# A nanobody against a Rhodobacterales succinate dehydrogenase flavoprotein subunit

The starting design is a 113-residue nanobody (VHH) directed at the succinate dehydrogenase flavoprotein subunit from Rhodobacterales, of which the sequence shown may be a single domain.

Target: MTLISRHKIPALALVAGLVLAACSPQAQDRIARDAARSTVNRVVTDRFPGVPVEPAINCIIDNASATQIYALAGDSVTGPTESTVEIVRDIVSKRETLTCLAAEGLPALIR

Starting design: DVQLQASGGGSVQAGGSLRLSCVASQNVDYFLAVGWYRQVPGSQRERVALIQLDDIDYAGSVEGRFTISRDNAKNSIYLQMNNLKPEDSAVYYCRAVNLGDYWGQGTQVTVSS

Predicted structure:
């Protein structure tokens, strides 16, 4: 078959298309949440010693807004700052987060 | 970070009343738990009253005589102590807990016969 296009196949366009498809909104959200968990882990470990780390991270991430998640994710690259701690404090002050922490047994540590 | 300032202690006769106040540097609704504890020299600090979310718990020895409350507009936690007894004499500490665990400096309560 001699009908192979006389135009160059846009191989770059095909590769770019695959890269964009691999970065779907769902994949971007998972990457952001994983990065945010790393930031929250550092904040909890560094600023709140004695707290059961895994339940605290879960409650914080599960009740963070998308805006808060992306801010925390950005801080995973640069390291946590005082503004990072403020984001975590804001999430923890949500009623849903406090209820989550209570259900994970943190009140059993309050004697 | 979080600061708690306790006040309202003093000396009273048995049967008297006192109201303890604790002012927080943050809104008191933003804590998992807020409460009052007391300590007599030589003993461990004991829980007197605790608000945990919306649940209130009192030590058996003070139930019916003491009332814990909070005022979010004033960032404050109160302990109204009525019908005081000599065994209520102690240093009273307010406490607030979220991810952190914060204590006030204490206020002395002395009840004489």
């Amino acid at each position: 078959m001699t009908l192979i296009s006389r135009h160059k196949i846009p191989a770059l366009a095909l590769v770019a298309g695959l890269v964009l498809a691999a970065c779907s909104p769902q994949a971007q959200d998972r990457i952001a949440r994983d990065a945010a968990r790393s930031t929250v882990n550092r904040v909890v470990t560094d600023r709140f010693p004695g707290v059961p780390v895994e339940p605290a991270i879960n409650c914080i991430i599960d009740n963070a807004s998308a805006t808060q998640i992306y801010a925390l994710a950005g801080d995973s690259v640069t390291g946590p700052t005082e503004s990072t701690v403020e984001i975590v404090r804001d999430i923890v002050s949500k009623r849903e987060t406090l209820t989550c922490l209570a259900a994970e047994g943190l009140p059993a540590l309050i004697r | 970070d979080v600061q708690l300032q306790a006040s309202g202690g003093g000396s009273v006769q048995a049967g008297g009343s006192l109201r303890l106040s604790c002012v927080a540097s943050q809104n008191v609704d933003y804590f998992l738990a807020v409460g009052w504890y007391r300590q007599v020299p030589g003993s461990q600090r004991e829980r007197v009253a605790l608000i945990q979310l919306d649940d209130i718990d009192y030590a058996g020895s003070v139930e019916g005589r003491f009332t814990i409350s909070r005022d979010n507009a004033k960032n404050s936690i109160y302990l109204q102590m009525n019908n005081l007894k000599p065994e209520d004499s102690a240093v009273y500490y307010c406490r607030a807990v979220n991810l952190g665990d914060y204590w006030g400096q204490g206020t002395q309560v002395t009840v004489s016969s």

Residues are numbered sequentially along each chain, without an antibody numbering scheme. Every structure and outcome here is computed, and none is measured.

The nanobody sits against a helical stretch of the target and the loops beside it. Its Leu32 (CDR1), Leu50 (CDR2) and Val97 (CDR3) gather around the target's Ile110, while framework residues Tyr37 and Arg47 meet the terminal Arg111. Binder Leu99 rests on the target's Phe48 and Val92, Leu53 on its Leu98, and Tyr30 on its Ser93. Binder Asp1 and Asp54 form salt bridges with the target's Arg89 and Arg95, respectively.

Each round mutates the working design, meaning the best so far, and is compared with it.

## 1. Asp29Phe and Gln52Leu

With Asp29Phe in CDR1 and Gln52Leu in CDR2, the nanobody is predicted to bind more tightly. Asp29 only grazes the target's Leu98, whereas the phenylalanine lies against its Arg89 and Ser93. Leu52 settles on target Pro107, which the glutamine hardly reaches. Both mutations replace a loosely engaged polar group with nonpolar packing, so either could be responsible. The pair enters the working design.

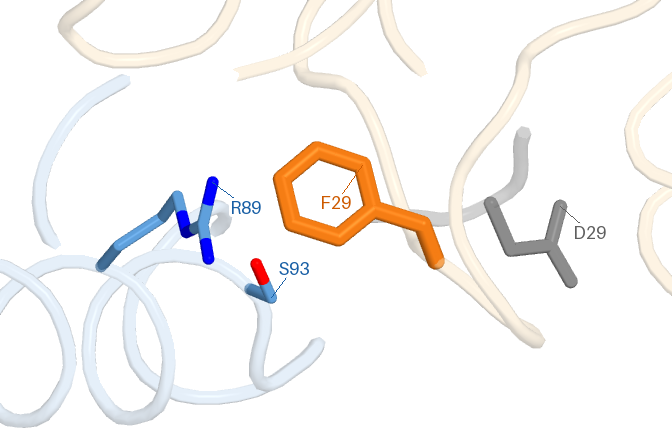
Asp29Phe near target Arg89 and Ser93, with the old binder laid onto the new pose; the old side chain is gray, the new one orange and target residues blue. In every panel, a dashed line is a polar contact in that particular model; the discussion ignores those that don't recur across predictions.

## 2. Leu32Phe

Leu32Phe, in CDR1, is predicted to bind much more weakly. The leucine fits against the target's Ala102 and Ile110, but the phenylalanine variant cannot be placed reliably. A rigid ring may be too bulky for this spot. Leu32 stays.

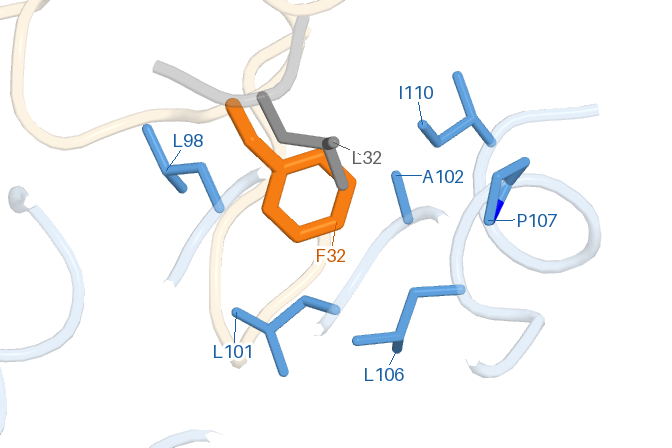
Leu32Phe with target Leu98, Ala102, Ile110 and their neighbours.

## 3. Val97Ile and Leu99Val

The CDR3 pair Val97Ile and Leu99Val gives a design predicted to bind more weakly. Ile97 meets the target's Ile110 just as valine does. Val99 keeps target Phe48 and Val92 and adds Val51, but loses Leu101. The shorter reach is a plausible cause, although neither mutation is tested alone. Both are dropped.

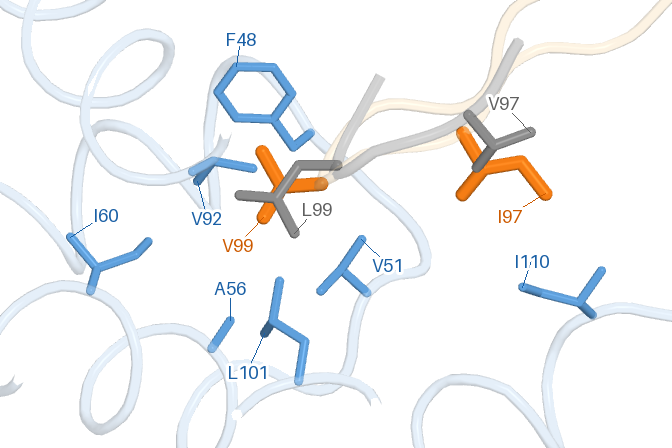
Leu99Val and Val97Ile with target residues including Phe48, Val92, Leu101 and Ile110.

## 4. Tyr30Asn

After Tyr30Asn in CDR1, the nanobody is predicted to bind much more tightly. Both side chains lie against the target's Ser93, so the visible gain is next door, where binder Phe29 forms a backbone hydrogen bond with target Arg95. Removing the large ring may let the loop settle more comfortably against the helix. Asn30 is carried forward.

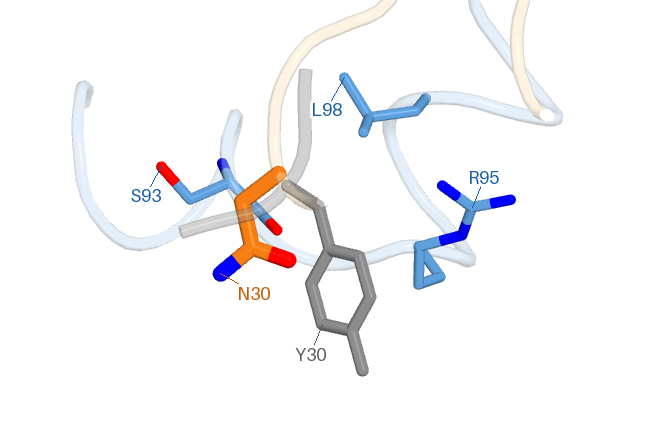
Tyr30Asn beside target Ser93, Arg95 and Leu98.

## 5. Leu53Pro

The CDR2 mutation Leu53Pro is predicted to bind far more weakly. Leucine covers the target's Leu98, and with proline the complex has no dependable arrangement. Proline shortens the side chain and restricts the backbone, so it could both remove that contact and distort the loop. The leucine is retained.

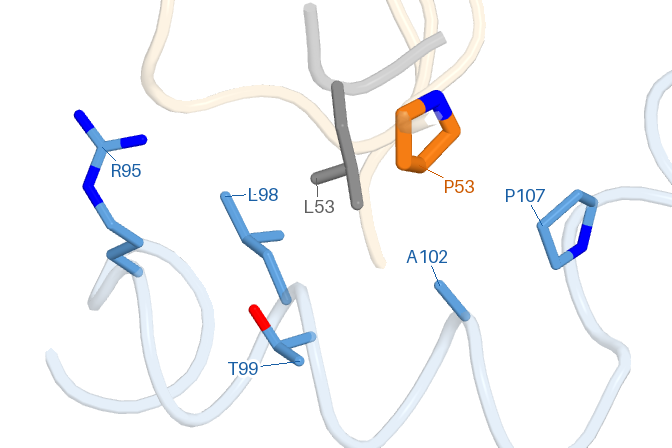
Leu53Pro with target Arg95, Leu98, Thr99, Ala102 and Pro107.

## 6. Gly100Tyr

A design carrying Gly100Tyr in CDR3 is predicted to bind much more weakly. Glycine just brushes the target's Phe48, while tyrosine packs against Phe48, Val85 and Arg89 and hydrogen-bonds to the Val85 backbone.

Elsewhere, binder Ala33 gains target Ile110, but Leu32, Leu50 and Leu52 lose their respective contacts with target Ala102, Ile110 and Pro107. The ring seems to make its own contacts by shifting the rest of the nanobody. Gly100 remains.

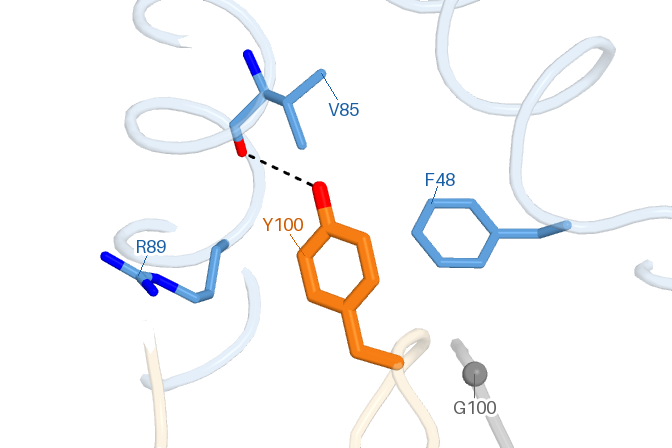
Gly100Tyr near target Phe48, Val85 and Arg89.

## 7. Asn30His and Phe31Val

Together, Asn30His and Phe31Val in CDR1 are predicted to bind far more weakly. His30 still meets the target's Ser93, and position 31 remains at the fringe of its Leu98. Binder Ala33 gains target Ile110, but the Phe29 backbone hydrogen bond disappears, as does the packing of binder Asn98 on target Val92. A ring at position 30 may crowd the loop again, or Phe31 may support its shape. Neither mutation is kept.

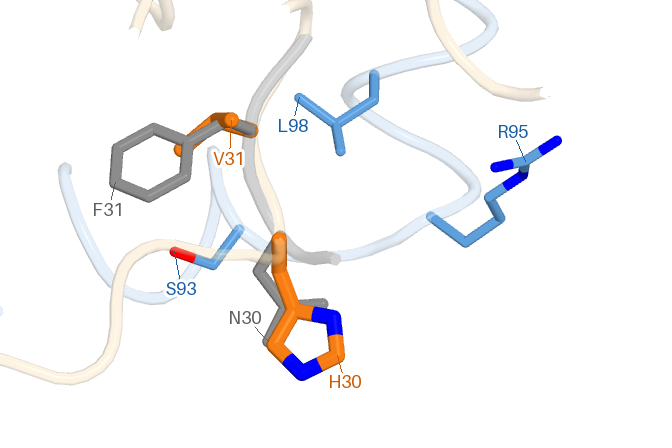
Asn30His and Phe31Val with target Ser93, Arg95 and Leu98.

## 8. Leu32Ala

Leu32Ala shortens this CDR1 side chain, and the variant is predicted to bind much more weakly. No trustworthy placement emerges. Alanine is probably too small to span the target's Ala102 and Ile110 as leucine does. Taken with round 2, this suggests a site selective for size and shape, and Leu32 stays.

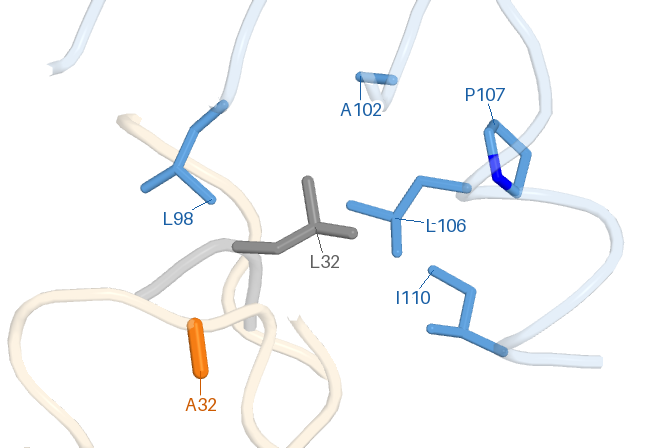
Leu32Ala with target Leu98, Ala102, Leu106, Pro107 and Ile110.

## 9. Asp54Ser

With Asp54Ser in CDR2, the design is predicted to bind far more weakly. The aspartate's salt bridge with target Arg95 gives way to a marginal contact from the short, neutral serine. This single mutation points to the charge pair as an important part of the interface. Asp54 is retained.

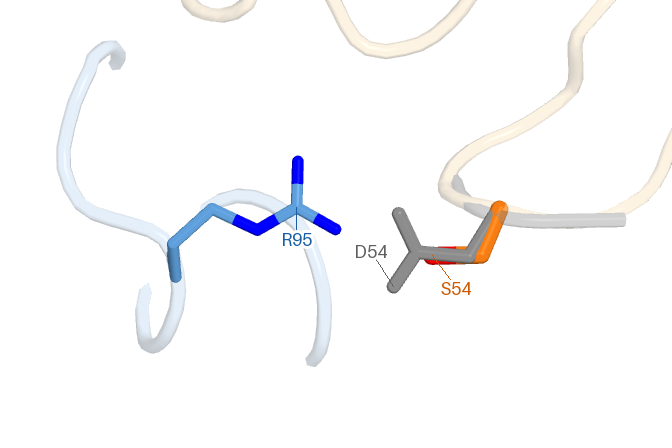
Asp54Ser opposite target Arg95.

## 10. Arg95Gln and Leu99Val

Combining Arg95Gln and Leu99Val in CDR3 yields a nanobody predicted to bind much more weakly, and its position on the target is uncertain. The binder's own Arg95 lightly touches target Ile110 and Arg111, while Leu99 fills a nonpolar patch of target Phe48, Val51, Val92 and Leu101. Losing the charge, the leucine's reach or both could account for the result. The working design is unchanged.

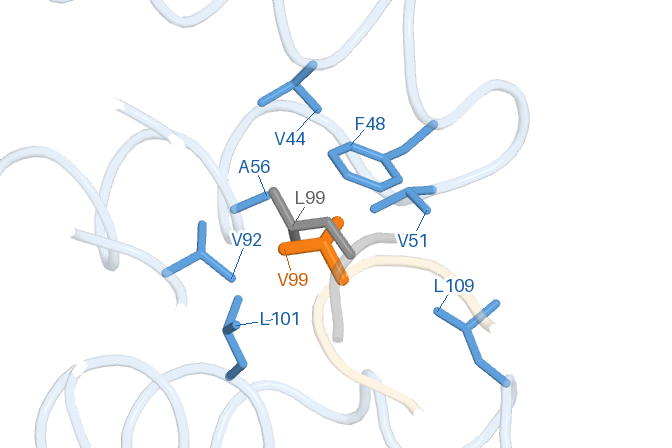
Leu99Val among target residues including Phe48, Val51, Val92 and Leu101.

## 11. Phe29Asp and Leu99Phe

The variant with Phe29Asp in CDR1 and Leu99Phe in CDR3 is predicted to bind far more weakly. It has no reliable bound structure to inspect. The first mutation restores the starting aspartate where the binder's backbone hydrogen-bonds to target Arg95, and the second puts a ring into the patch around target Val92. Their effects cannot be separated here, and both are discarded.

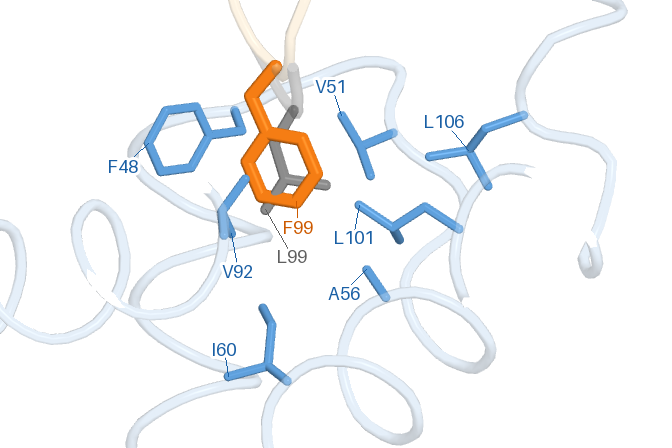
Leu99Phe with target Phe48, Val51, Val92, Leu101 and nearby residues.

## 12. Gln26Ser and Arg95Gly

Gln26Ser in CDR1, paired with Arg95Gly in CDR3, is predicted to bind much more weakly, with no convincing docking arrangement. Binder Gln26 only skims target Arg89 and Ser93, and binder Arg95 only skims Ile110 and Arg111, so these contacts explain little. Arginine may help support CDR3, which would also fit round 10, but it is never changed alone. Both original residues stay.

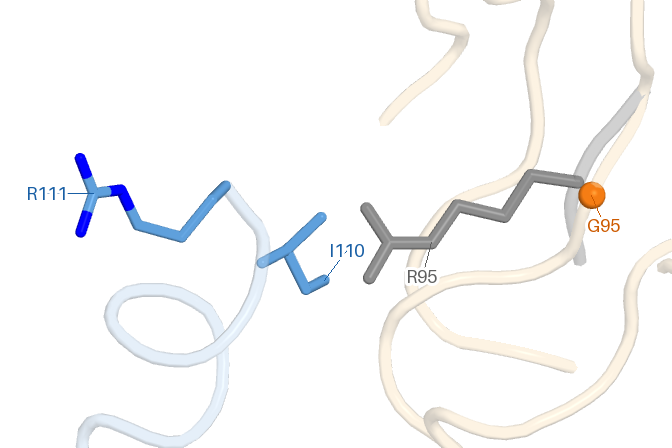
Arg95Gly near target Ile110 and Arg111, with the variant laid onto the earlier design's pose.

## 13. Leu32Phe

Tried again, now alongside Asn30, Leu32Phe is predicted to bind far more weakly. This time the ring can be located, touching the target's Leu98, Leu101, Leu106, Pro107 and Ile110. The leucine's contact with target Ala102 is gone, however, along with the backbone hydrogen bond from binder Phe29. The extra bulk probably displaces CDR1, and the mutation is not adopted.

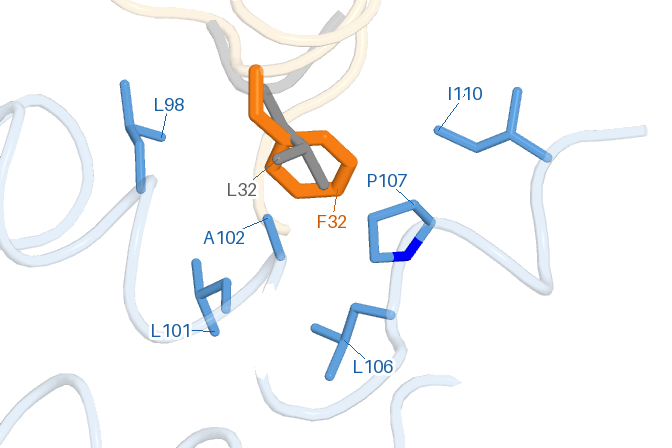
Leu32Phe among target Leu98, Leu101, Ala102, Leu106, Pro107 and Ile110.

## 14. Gly100Val

When CDR3 carries Gly100Val, the nanobody is predicted to bind more weakly. Valine makes fuller contact with target Phe48, but binder Leu50 loses target Ile110 and binder Leu99 loses target Leu101. As with tyrosine, a local gain comes with losses elsewhere, suggesting that the loop needs glycine's small size or backbone freedom. Gly100 is kept.

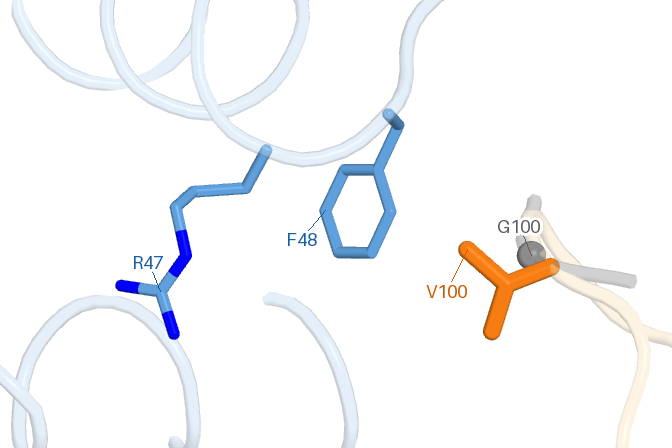
Gly100Val beside target Arg47 and Phe48.

## 15. Phe29Tyr and Asn30Gly

With Phe29Tyr and Asn30Gly in CDR1, the design is predicted to bind more tightly. The backbone hydrogen bond at position 29 and the packing at position 30 give way to light contacts around the target's Ser93 and Leu98. Meanwhile, binder Asp1 regains the salt bridge with target Arg89 seen in the starting design.

The local contacts do not explain the gain. A more flexible loop may let the whole nanobody sit better, though neither mutation can be credited alone. Both join the working design.

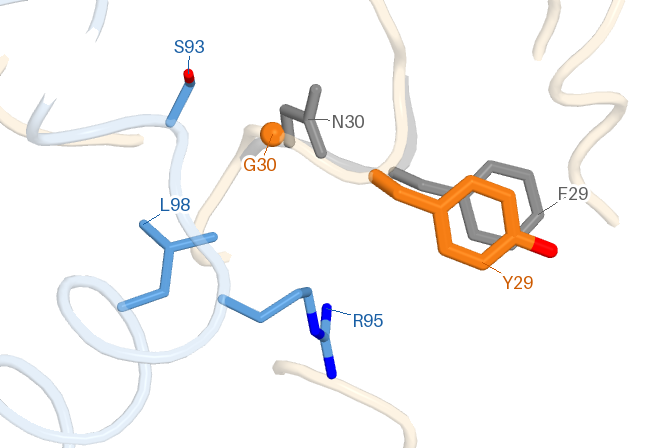
Asn30Gly and Phe29Tyr with target Ser93, Arg95 and Leu98.

## 16. Leu99Phe

On its own, Leu99Phe in CDR3 is predicted to bind much more weakly. The ring keeps all of leucine's partners and extends to the target's Ala56 and Ile60. However, binder Leu32 loses target Ala102, and binder Asn98 loses target Val92. The patch appears to accept a larger residue only by disturbing the surrounding fit. Leu99 remains.

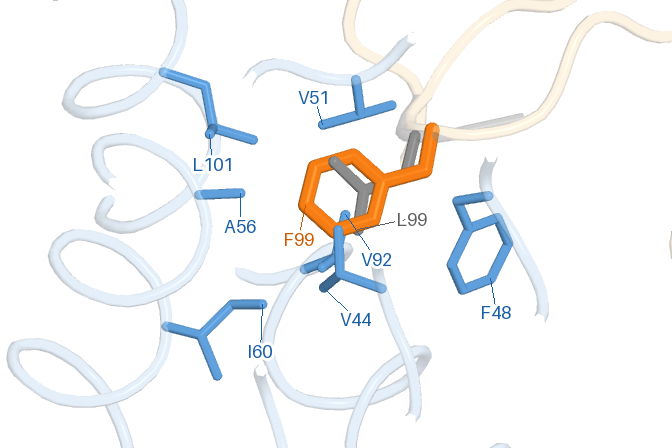
Leu99Phe with target residues including Phe48, Ala56, Ile60, Val92 and Leu101.

## 17. Gly30Val and Leu99Trp

Gly30Val in CDR1 and Leu99Trp in CDR3 produce a design predicted to bind far more weakly. How it would sit is unresolved. Valine could stiffen the loop beside the target's Ser93, and tryptophan could overfill the patch around its Val92, consistent with round 16. The pair is set aside.

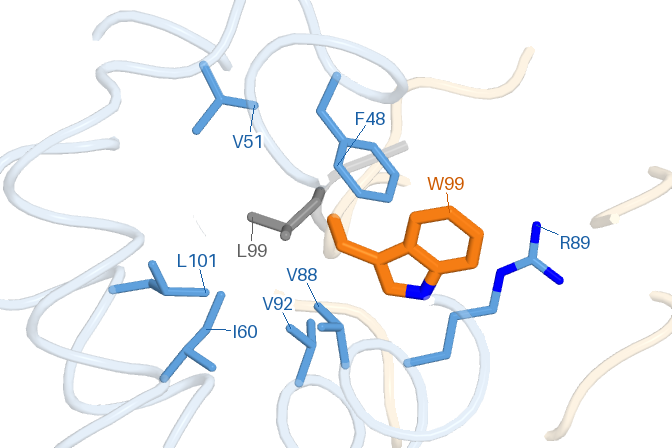
Leu99Trp with target Phe48, Val51, Val92, Leu101 and surrounding residues.

## 18. Leu52Ile and Leu53Glu

Changing CDR2 by Leu52Ile and Leu53Glu gives a nanobody predicted to bind more weakly. Ile52 draws back from the target's Pro107, and Glu53 keeps target Ala102 but trades Leu98 for Pro107. Binder Leu32 moves from target Ala102 and Ile110 to Leu98, while Ala33 and Leu99 gain target Ile110 and Ala56, respectively.

The salt bridge between binder Asp54 and target Arg95 is also lost. That loss, or a charge against a nonpolar surface, may explain the outcome. Both leucines stay.

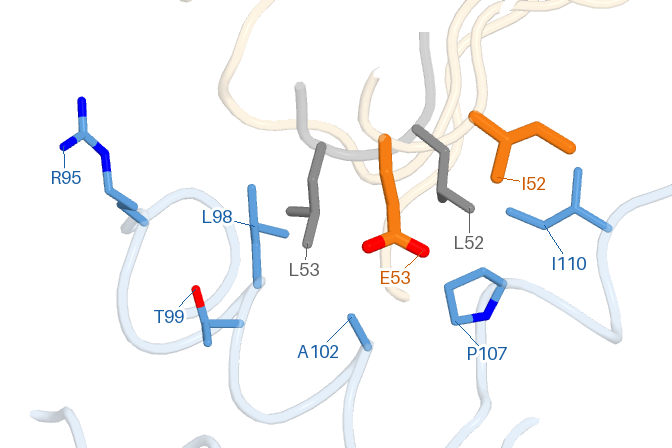
Leu53Glu and Leu52Ile with target residues including Arg95, Leu98, Ala102 and Pro107.

## The final design

The best design overall comes from round 15 and differs from the start by Asp29Tyr, Tyr30Gly and Gln52Leu. It is predicted to bind much more tightly than the starting design, and its interface is modelled with confidence.

Final design: DVQLQASGGGSVQAGGSLRLSCVASQNVYGFLAVGWYRQVPGSQRERVALILLDDIDYAGSVEGRFTISRDNAKNSIYLQMNNLKPEDSAVYYCRAVNLGDYWGQGTQVTVSS

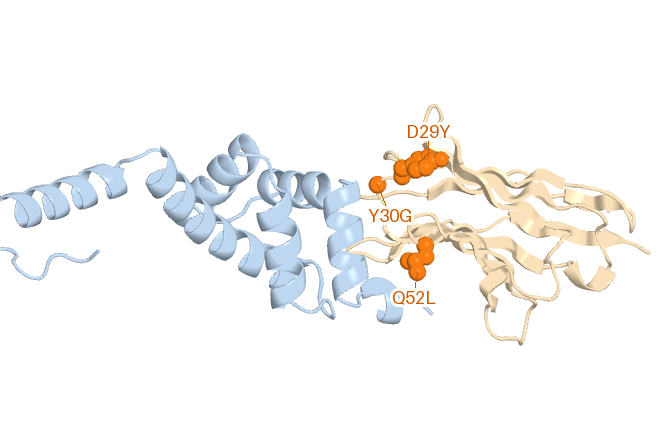
The whole final complex, with the target pale blue, the binder pale orange and the side chains that differ from the start as orange spheres.

## What this target wants from a binder

The predictions favor medium-sized aliphatic side chains on the target's nonpolar surface. Binder Leu32 fits target Ala102, Leu106 and Ile110, and Leu99 fits Phe48, Val51, Val92 and Leu101. Around them, binder Leu52 covers target Pro107, Leu53 covers Leu98 and Ala102, Val97 meets Ile110, and Asn98 meets Val92.

They also favor acidic partners for the target's arginines: Asp54 for Arg95 and, with less direct evidence, Asp1 for Arg89. Binder Tyr37 and Arg95 hydrogen-bond to the backbone of target Arg111. Binder Arg70 lies near the like-charged target Arg95, a possible liability that remains untested.

In the loops, the predictions favor a small residue at binder position 30, asparagine or glycine, and glycine at 100. The better designs also have an aromatic residue at 29, though its effect is never isolated. They argue against rings at 32 and 99, alanine at 32, proline at 53 and removing the charge at 54, and they call for caution in replacing binder Arg95. Above all, they disfavor bulk that adds local contacts while disturbing the fit elsewhere.